Side-chain recognition between an antibody Fv and a LexA repressor DNA-binding domain-containing protein

The target is the LexA repressor DNA-binding domain-containing protein from Gilliamella.

Target sequence: MTELTKKQKNVLDAIKEFIKTNGYPPTRSEMASFFNYKSTNAIECFFKSLQKKGHIKIIKGIARGIILVDREV

Starting Fv, with each chain numbered sequentially: VH: EVQLVESGGNLVQPGGSLRLSCEVSGFNMNVRLLSWVRQAPGQGLEWLSIIKLDDVTFYAESVKDRFTISRPDSKNTLYLQMNSLRAEDTGTYFCARSRLTPNPKLDVWGQGTTVTVSS VL: DIQMTQSPSSLSASVGDRVTITCQASQDISNRLNWYQQKPGKAPKLLIYGASNLYTGVSSKFSGSGSGTHFTLTISSLQPEDIATYYCQQGYSNVYSFGGGTKVEIK

Here is the predicted structure of the unmutated complex.
């Protein structure tokens, strides 16, 4: 099981909280706003890393296309 | 239950310093946006500062460079460090929470702590 | 900074009246406008977010409308428990701001 960096964990925890609060996943734009990133590139990189490590699945072509992966050990 | 409890309000002289605390419970403050808002006696609300995710901070111009918002990682406490205090800084200071939503809003407030700046 | 102008600054109305409060932004803020109620000696309480969305647990007597620069809060039937000061707040920029407030009283 690959550990998340602190920043990767912060991004994942924010995705989880957004879904819990709103009932749907955040856009990259919304995430960039919460972290005050100038562009969505940093968020996209975090999303790709989280998918690679098995925490989310990204659905192409959908603005809110993130699914949380339930990982039980 | 979600709670925000401010403390540290006091009487201070002009030019002095004061640190306010906001103790949080019932939520993970690291995945929330947190603000300080003040209200002078008999006056309206004035937003002062926000701390965003990854501790990015913004300030109202009236307090920029004098006030510092912070939330140390291992604590459930939001701070407002206030330096170079002036008479117009007198008022009640609230901490407030914003959840992660498309349109952030201040959905939970503390009851406030009173700061008086007087000679 | 975005200035928020509320009007009226105060009003007095009868029980059962429909009350409308307005808020004007100095620039286009889309729907990034929130409304709060504050009773004397108490902390503010969120009523409406995103211009028109009722916050959880808030009475449906409150409603909001508007977009861009002009926004309204409506109380459909004023009751004694609605005596308070009402504030608009823009959440469009990273530097928030409140309107000056509208004090609502009963005749």
């Amino acid at each position: 099981m690959t550990e998340l960096t602190k920043k990767q964990k912060n991004v994942l925890d924010a995705i989880k909280e957004f879904i819990k609060t709103n009932g749907y996943p955040p856009t990259r734009s919304e995430m960039a706003s919460f972290f005050n990133y100038k562009s969505t590139n940093a968020i996209e990189c975090f999303f790709k890393s989280l998918q690679k490590k098995g925490h989310i699945k990204i659905i192409k072509g959908i603005a809110r296309g993130i699914i949380l992966v339930d990982r039980e050990v | 239950e979600v709670q925000l409890v401010e403390s540290g309000g006091n009487l201070v002289q002009p030019g002095g310093s004061l640190r306010l605390s906001c103790e949080v419970s019932g939520f993970n403050m690291n995945v929330r946006l947190l603000s300080w808002v003040r209200q002078a006696p008999g006056q309206g609300l004035e937003w002062l500062s926000i701390i965003k995710l990854d501790d990015v901070t913004f300030y109202a111009e009236s307090v920029k460079d004098r006030f510092t918002i912070s939330r140390p990682d291992s604590k459930n406490t939001l701070y407002l460090q206030m330096n170079s205090l002036r008479a117009e800084d007198t008022g009640t200071y609230f901490c407030a929470r914003s959840r992660l939503t498309p349109n952030p809003k201040l959905d939970v407030w503390g009851q406030g702590t009173t700061v008086t700046v007087s000679s | 900074d975005i200035q928020m102008t509320q009007s009226p600054s105060s009003l007095s109305a009868s029980v059962g009246d429909r009350v409308t409060i307005t808020c004007q932004a100095s620039q286009d803020i889309s729907n990034r406008l929130n409304w709060y109620q504050q009773k004397p000696g108490k902390a503010p309480k969120l009523l409406i977010y995103g211009a028109s969305n009722l916050y959880t647990g808030v009475s449906s007597k409150f409603s909001g409308s508007g977009s861009g620069t002009h926004f309204t809060l409506t109380i459909s039937s004023l009751q004694p428990e609605d005596i308070a000061t009402y504030y608009c707040q823009q959440g469009y920029s990273n530097v928030y701001s409140f309107g000056g407030g509208t004090k609502v009283e009963i005749k």

All structures and outcomes here come from computational prediction, and none from experiment.

(1) The first mutant combines H:R99Q and H:L100E in CDR-H3 (H: and L: mark the heavy and light chains; target residues have no prefix). H:R99 forms a salt bridge with E17 and both touches and hydrogen-bonds to T21. H:L100 rests against A14, E17 and F34, with its backbone hydrogen-bonded to N22. Against the target, this mutant is predicted to perform far worse than the parent sequence, the best design so far. No reliable bound structure emerges. The pair probably suffers from losing a salt bridge while bringing a carboxylate beside acidic E17 and nonpolar F34, though the two effects cannot be separated.

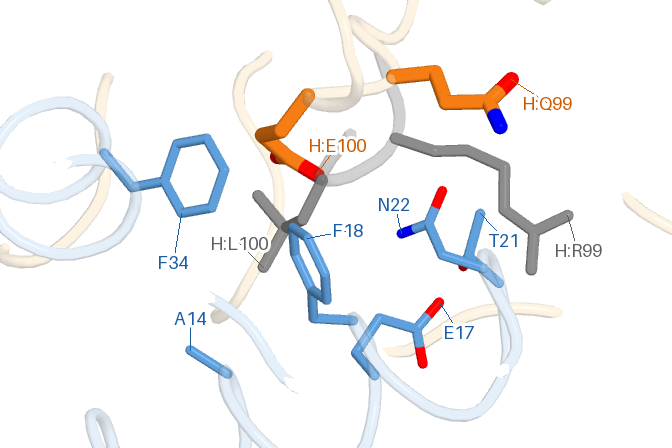
H:R99Q and H:L100E beside A14, E17, F18, T21, N22 and F34, with old side chains gray, new ones orange and target residues blue. These views use one predicted model apiece and draw its polar contacts as dashes; the discussion ignores those that don't recur across predictions.

(2) H:P102T replaces a CDR-H3 proline that lies against F18 and E30. Should this edit be adopted, the target is expected to be held more weakly. The mutant's placement is uncertain, but proline plausibly offers both a nonpolar ring for F18 and a restrained loop, which threonine would not reproduce.

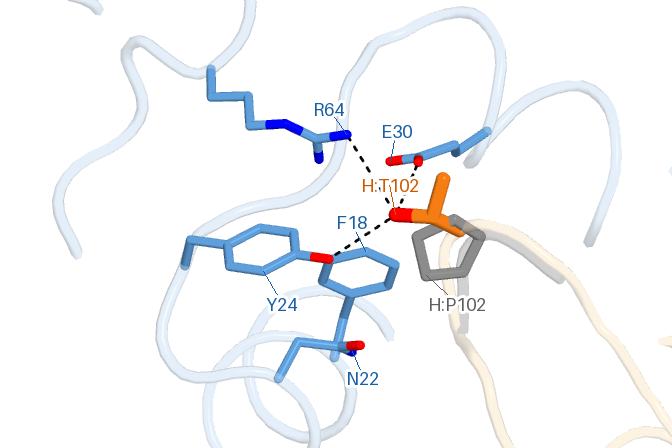
H:P102T with target residues including F18, Y24 and E30.

(3) H:L53I alters a CDR-H2 leucine that contacts F34 and F35 and shares a main-chain hydrogen bond with F34. For this mutant, the predicted strength of binding shrinks. Its contacts cannot be assigned with confidence. Since both isomers are hydrophobic, shape is the likely cause: isoleucine branches next to the backbone, where it may hinder the approach to F34.

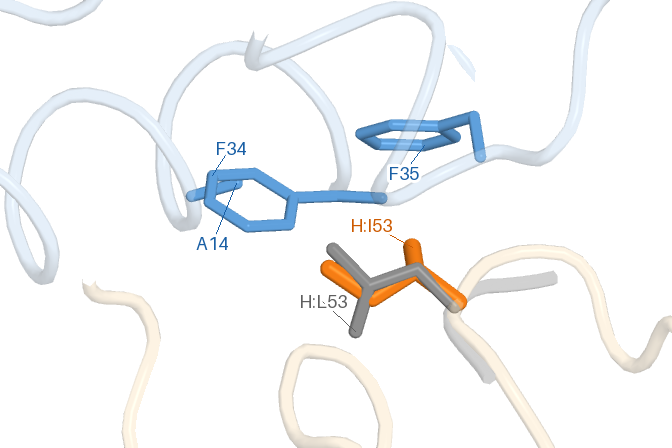
H:L53I beside A14, F34 and F35.

(4) H:P104L in CDR-H3 is paired with L:G91N in CDR-L3. The proline only grazes F34, and the glycine has no persistent target contact. Looking at these edits, the computed binding verdict is favorable, and both enter the parent sequence. H:L104 now packs against F34, while L:N91 still finds no steady partner. Leucine's longer reach toward the aromatic ring may help, but neither edit is tested alone.

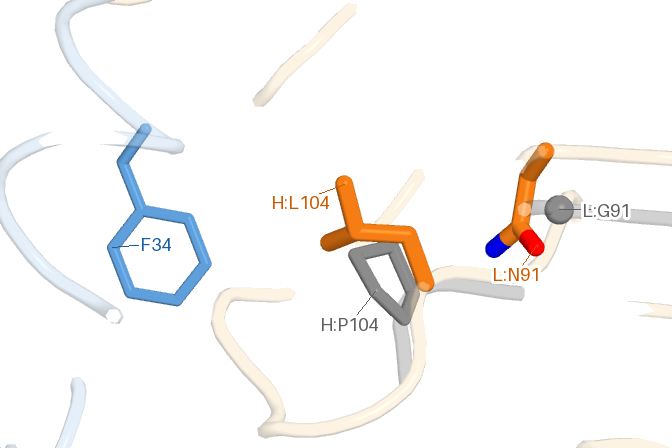
H:P104L and L:G91N, shown with F34.

(5) H:V56A shortens a CDR-H2 side chain that touches N36, and H:L104G removes the leucine lying against F34. Where these edits are made, the binder's modelled affinity slips. H:A56 still reaches N36 and H:D54 gains a hydrogen bond to Y37, but H:G104 loses steady contact with the target. Less nonpolar surface or a more flexible CDR-H3 could outweigh the added bond.

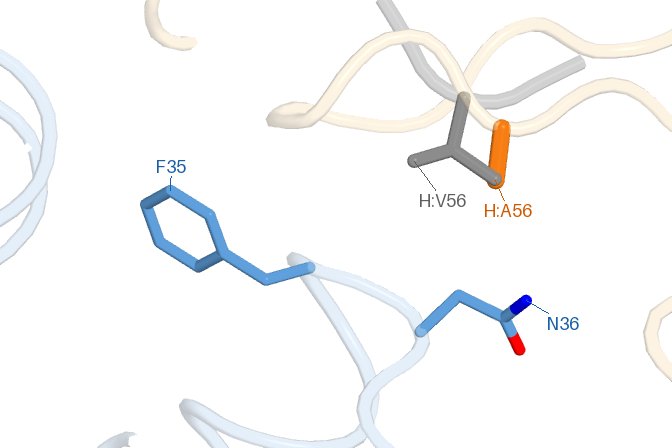
H:V56A beside F35 and N36.

(6) H:L53N puts an amide in place of the leucine that meets F34 and F35. Against the target, the mutant is predicted to fare far worse than the parent sequence. No dependable complex is obtained. Asparagine roughly shares leucine's outline, so polarity is the probable fault: two phenyl rings offer an amide little in exchange for its bonds to water.

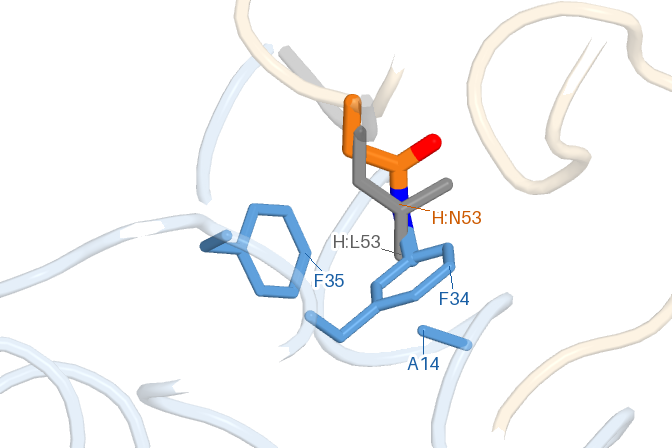
H:L53N with A14, F34 and F35.

(7) H:L53P changes the same leucine, whose backbone and side chain both engage F34. Should proline be adopted here, the target is expected to be held far more weakly. The bound geometry is unresolved. Proline lacks an amide hydrogen, restricts the backbone and has a short reach, any of which could disturb the fit to F34 and F35.

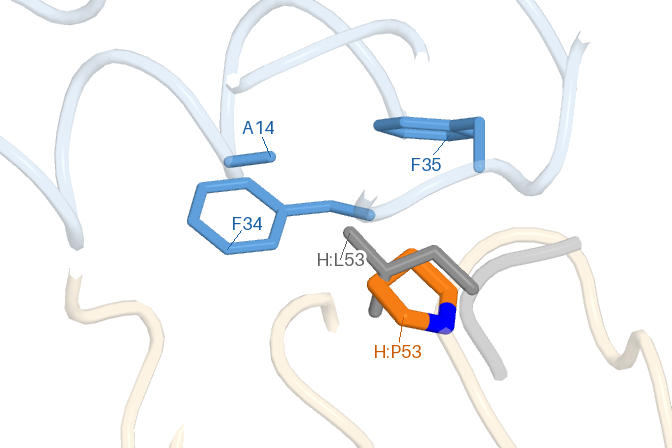
H:L53P next to A14, F34 and F35.

(8) H:F58L and H:P102R replace a CDR-H2 ring that rests on N36 and the proline that meets F18 and E30. For this double mutant, the computed strength of binding shrinks sharply. No trustworthy structure shows whether arginine reaches E30. A long, charged side chain may fit poorly where compact proline sat, consistent with H:P102T, although losing the aromatic ring could also contribute.

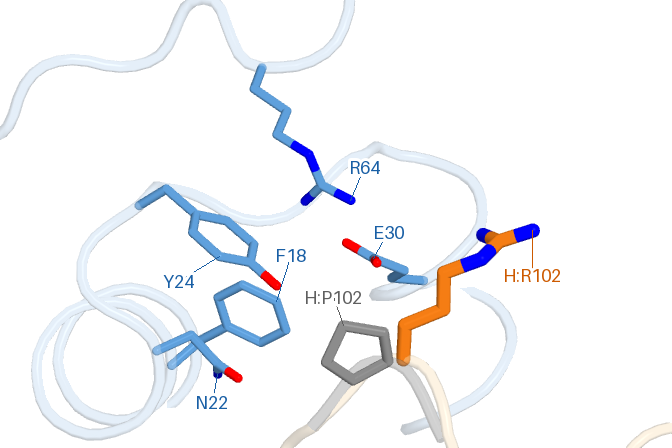
H:P102R with target residues including F18, E30 and R64.

(9) H:K52R exchanges a CDR-H2 lysine that hydrogen-bonds to the S33 backbone and lies along F34. Looking at this edit, the predicted binding verdict is unfavorable. Arginine keeps the bond to S33 but gives up the F34 contact. With charge conserved, the result suggests that lysine's methylene chain matters as a packing surface.

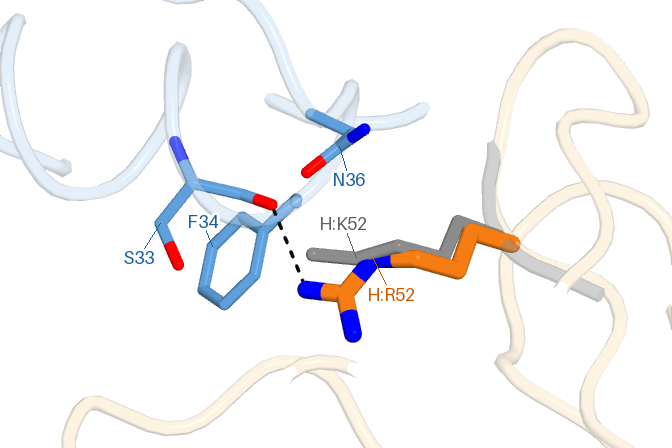
H:K52R beside S33, F34 and N36.

(10) H:L100I edits a leucine that, in the present parent sequence, sits among A14, E17, F18 and F34 and bonds to N22 through its backbone. Where this edit is made, predicted affinity falls steeply. The new contacts are uncertain. Moving the branch toward the backbone probably spoils a close fit, which hydrophobicity alone cannot replace.

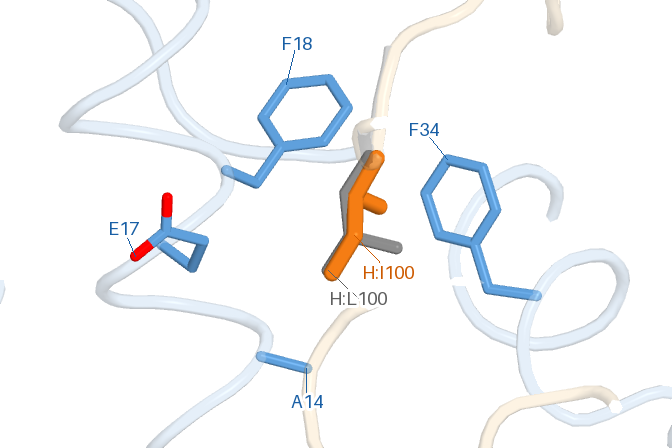
H:L100I among A14, E17, F18 and F34.

(11) H:N103L replaces a CDR-H3 asparagine with no lasting target contact. Against the target, this mutant is predicted to perform better than the parent sequence, and the edit is carried forward. H:L103 has no regular partner on the target either, and neighboring H:L104 ceases to pack against F34. The contacts do not explain the gain; an effect on loop conformation is one possibility.

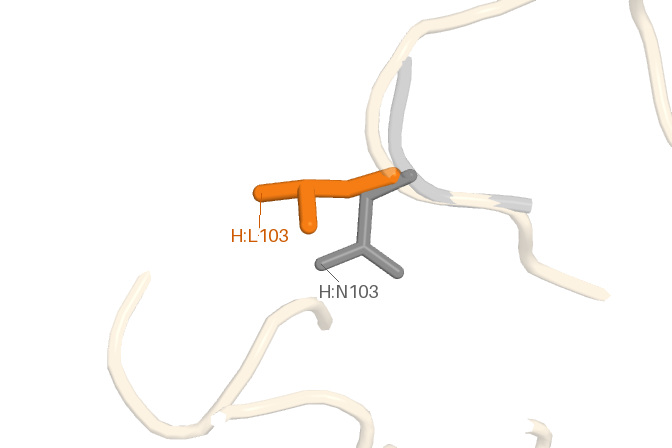
H:N103L, with no target residue near enough to be drawn.

(12) L:N94L changes a CDR-L3 asparagine that hydrogen-bonds to N36. Should it be adopted, the target is expected to be held less firmly. Leucine only brushes N36, and H:K52 loses its packing against F34, although H:D54 gains a bond to Y37. The likely cost is the bond to N36, which a hydrocarbon side chain cannot supply.

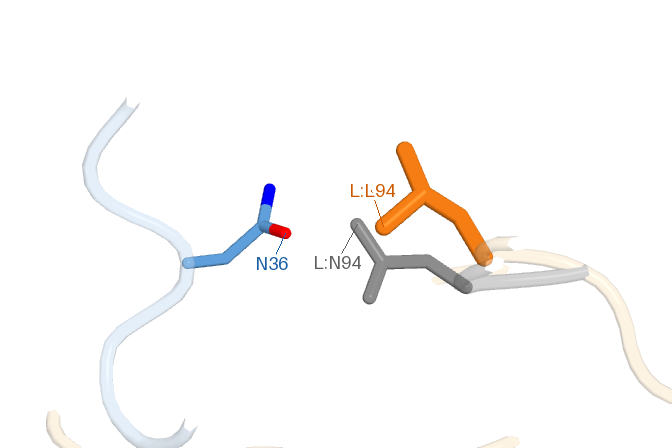
L:N94L beside N36.

(13) H:L53P is now combined with H:T101S. The leucine engages F34 and F35, while the CDR-H3 threonine skims F18, T21, N22 and F34. For this mutant, the modelled strength of binding shrinks. H:P53 contacts both phenylalanines but lacks the main-chain bond to F34, a plausible source of the loss. H:S101 hydrogen-bonds to N22, and H:V31 gains contact with A14. The penalty is milder than for H:L53P alone, but the parent sequence also differs, so serine cannot be given the credit.

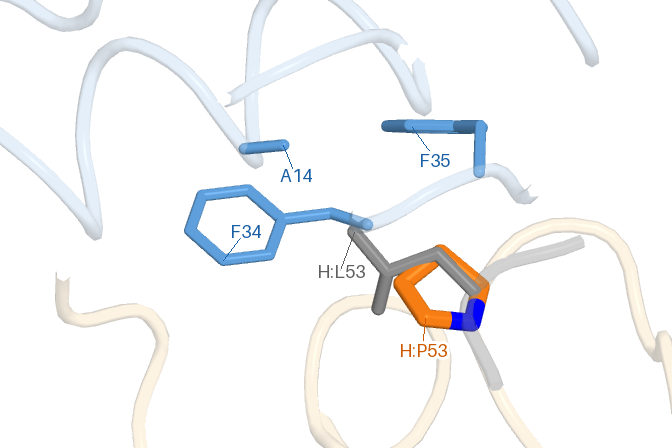
H:L53P, shown with A14, F34 and F35.

(14) H:T101L enlarges the threonine that lightly touches F18, T21, N22 and F34. Looking at this edit, the computed binding verdict is strongly unfavorable. The mutant cannot be placed reliably on the target. Light contact need not mean spare room: leucine may crowd this spot, or the loop may depend on the threonine hydroxyl.

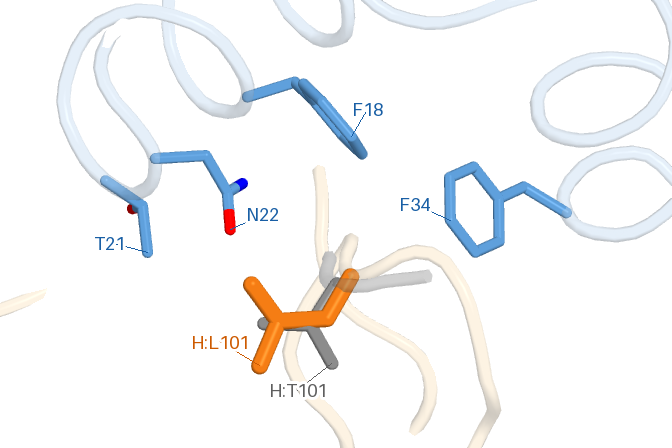
H:T101L among F18, T21, N22 and F34.

(15) H:R32N replaces a CDR-H1 arginine that lies against E17 and forms a salt bridge with it. Where this edit is made, predicted affinity climbs markedly, and the mutant becomes the parent sequence. Asparagine scarcely reaches E17, while H:L100 picks up contact with F18. Because H:R99 already pairs with E17, a second arginine may add more crowding and desolvation cost than attraction, and its removal may let CDR-H3 settle more closely.

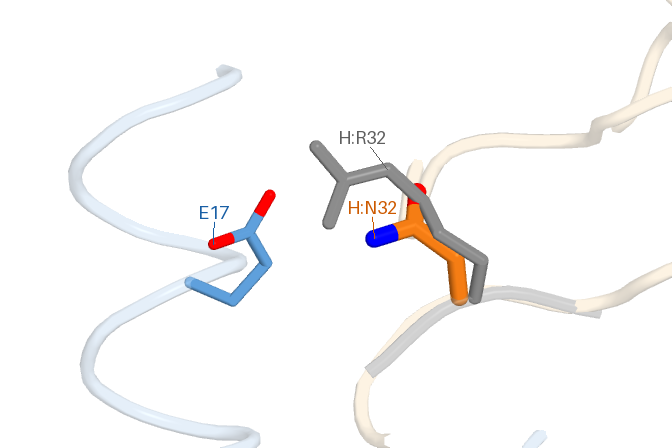
H:R32N beside E17.

(16) H:L53M and H:R99H alter the leucine at F34 and F35 and the arginine that engages E17 and T21. Against the target, the pair is predicted to perform worse than the parent sequence. Methionine preserves leucine's contacts, including the backbone bond. Histidine touches T21 but makes neither the salt bridge nor the hydrogen bond, and H:L100 loses F18. This points to the shorter, mostly neutral histidine, without clearing methionine.

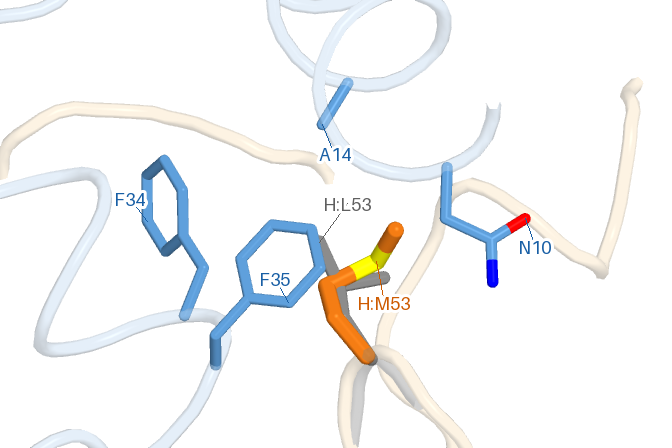
H:L53M with N10, A14, F34 and F35.

The best design overall is mutant 15, which carries H:R32N, H:N103L, H:P104L and L:G91N. It is predicted to bind far better than the starting Fv, and its interface is modelled with confidence.

Final sequence: VH: EVQLVESGGNLVQPGGSLRLSCEVSGFNMNVNLLSWVRQAPGQGLEWLSIIKLDDVTFYAESVKDRFTISRPDSKNTLYLQMNSLRAEDTGTYFCARSRLTPLLKLDVWGQGTTVTVSS VL: DIQMTQSPSSLSASVGDRVTITCQASQDISNRLNWYQQKPGKAPKLLIYGASNLYTGVSSKFSGSGSGTHFTLTISSLQPEDIATYYCQQNYSNVYSFGGGTKVEIK

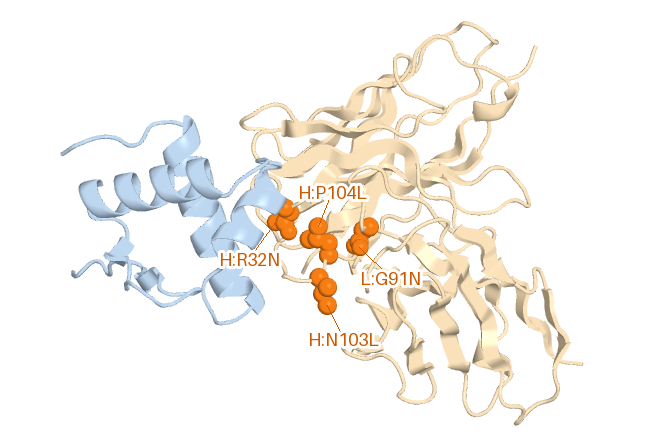
The whole final complex, with the target pale blue, the binder pale orange and side chains that differ from the start as orange spheres.

The predictions favor closely fitted nonpolar side chains against the target's phenylalanines: H:L53 at F34 and F35, with its backbone bonded to F34; H:L100 among A14, E17, F18 and F34; and H:P102 at F18 and E30. Around these, they favor arginine at H:99 for E17 and T21, lysine at H:52 for S33 and F34, and a hydrogen-bonding asparagine at L:94 for N36. H:V56 and H:F58 also flank N36, but are edited only in pairs. H:V31 against D13 and E17, H:D54 at N10 and F35, and the salt bridge from H:D73 to K6 complete the modelled interface and remain untested.

At the margins, the predictions prefer asparagine to arginine at H:32, leucine at H:103, and the pair H:L104 and L:N91, although none makes a firm target contact in the final complex. They disfavor isoleucine at H:53 or H:100, asparagine or proline at H:53, leucine at H:101, and the replacements tried at H:99 and H:102. On this surface, conserving charge or hydrophobicity is not enough to preserve predicted binding; the side chain also needs a matching shape.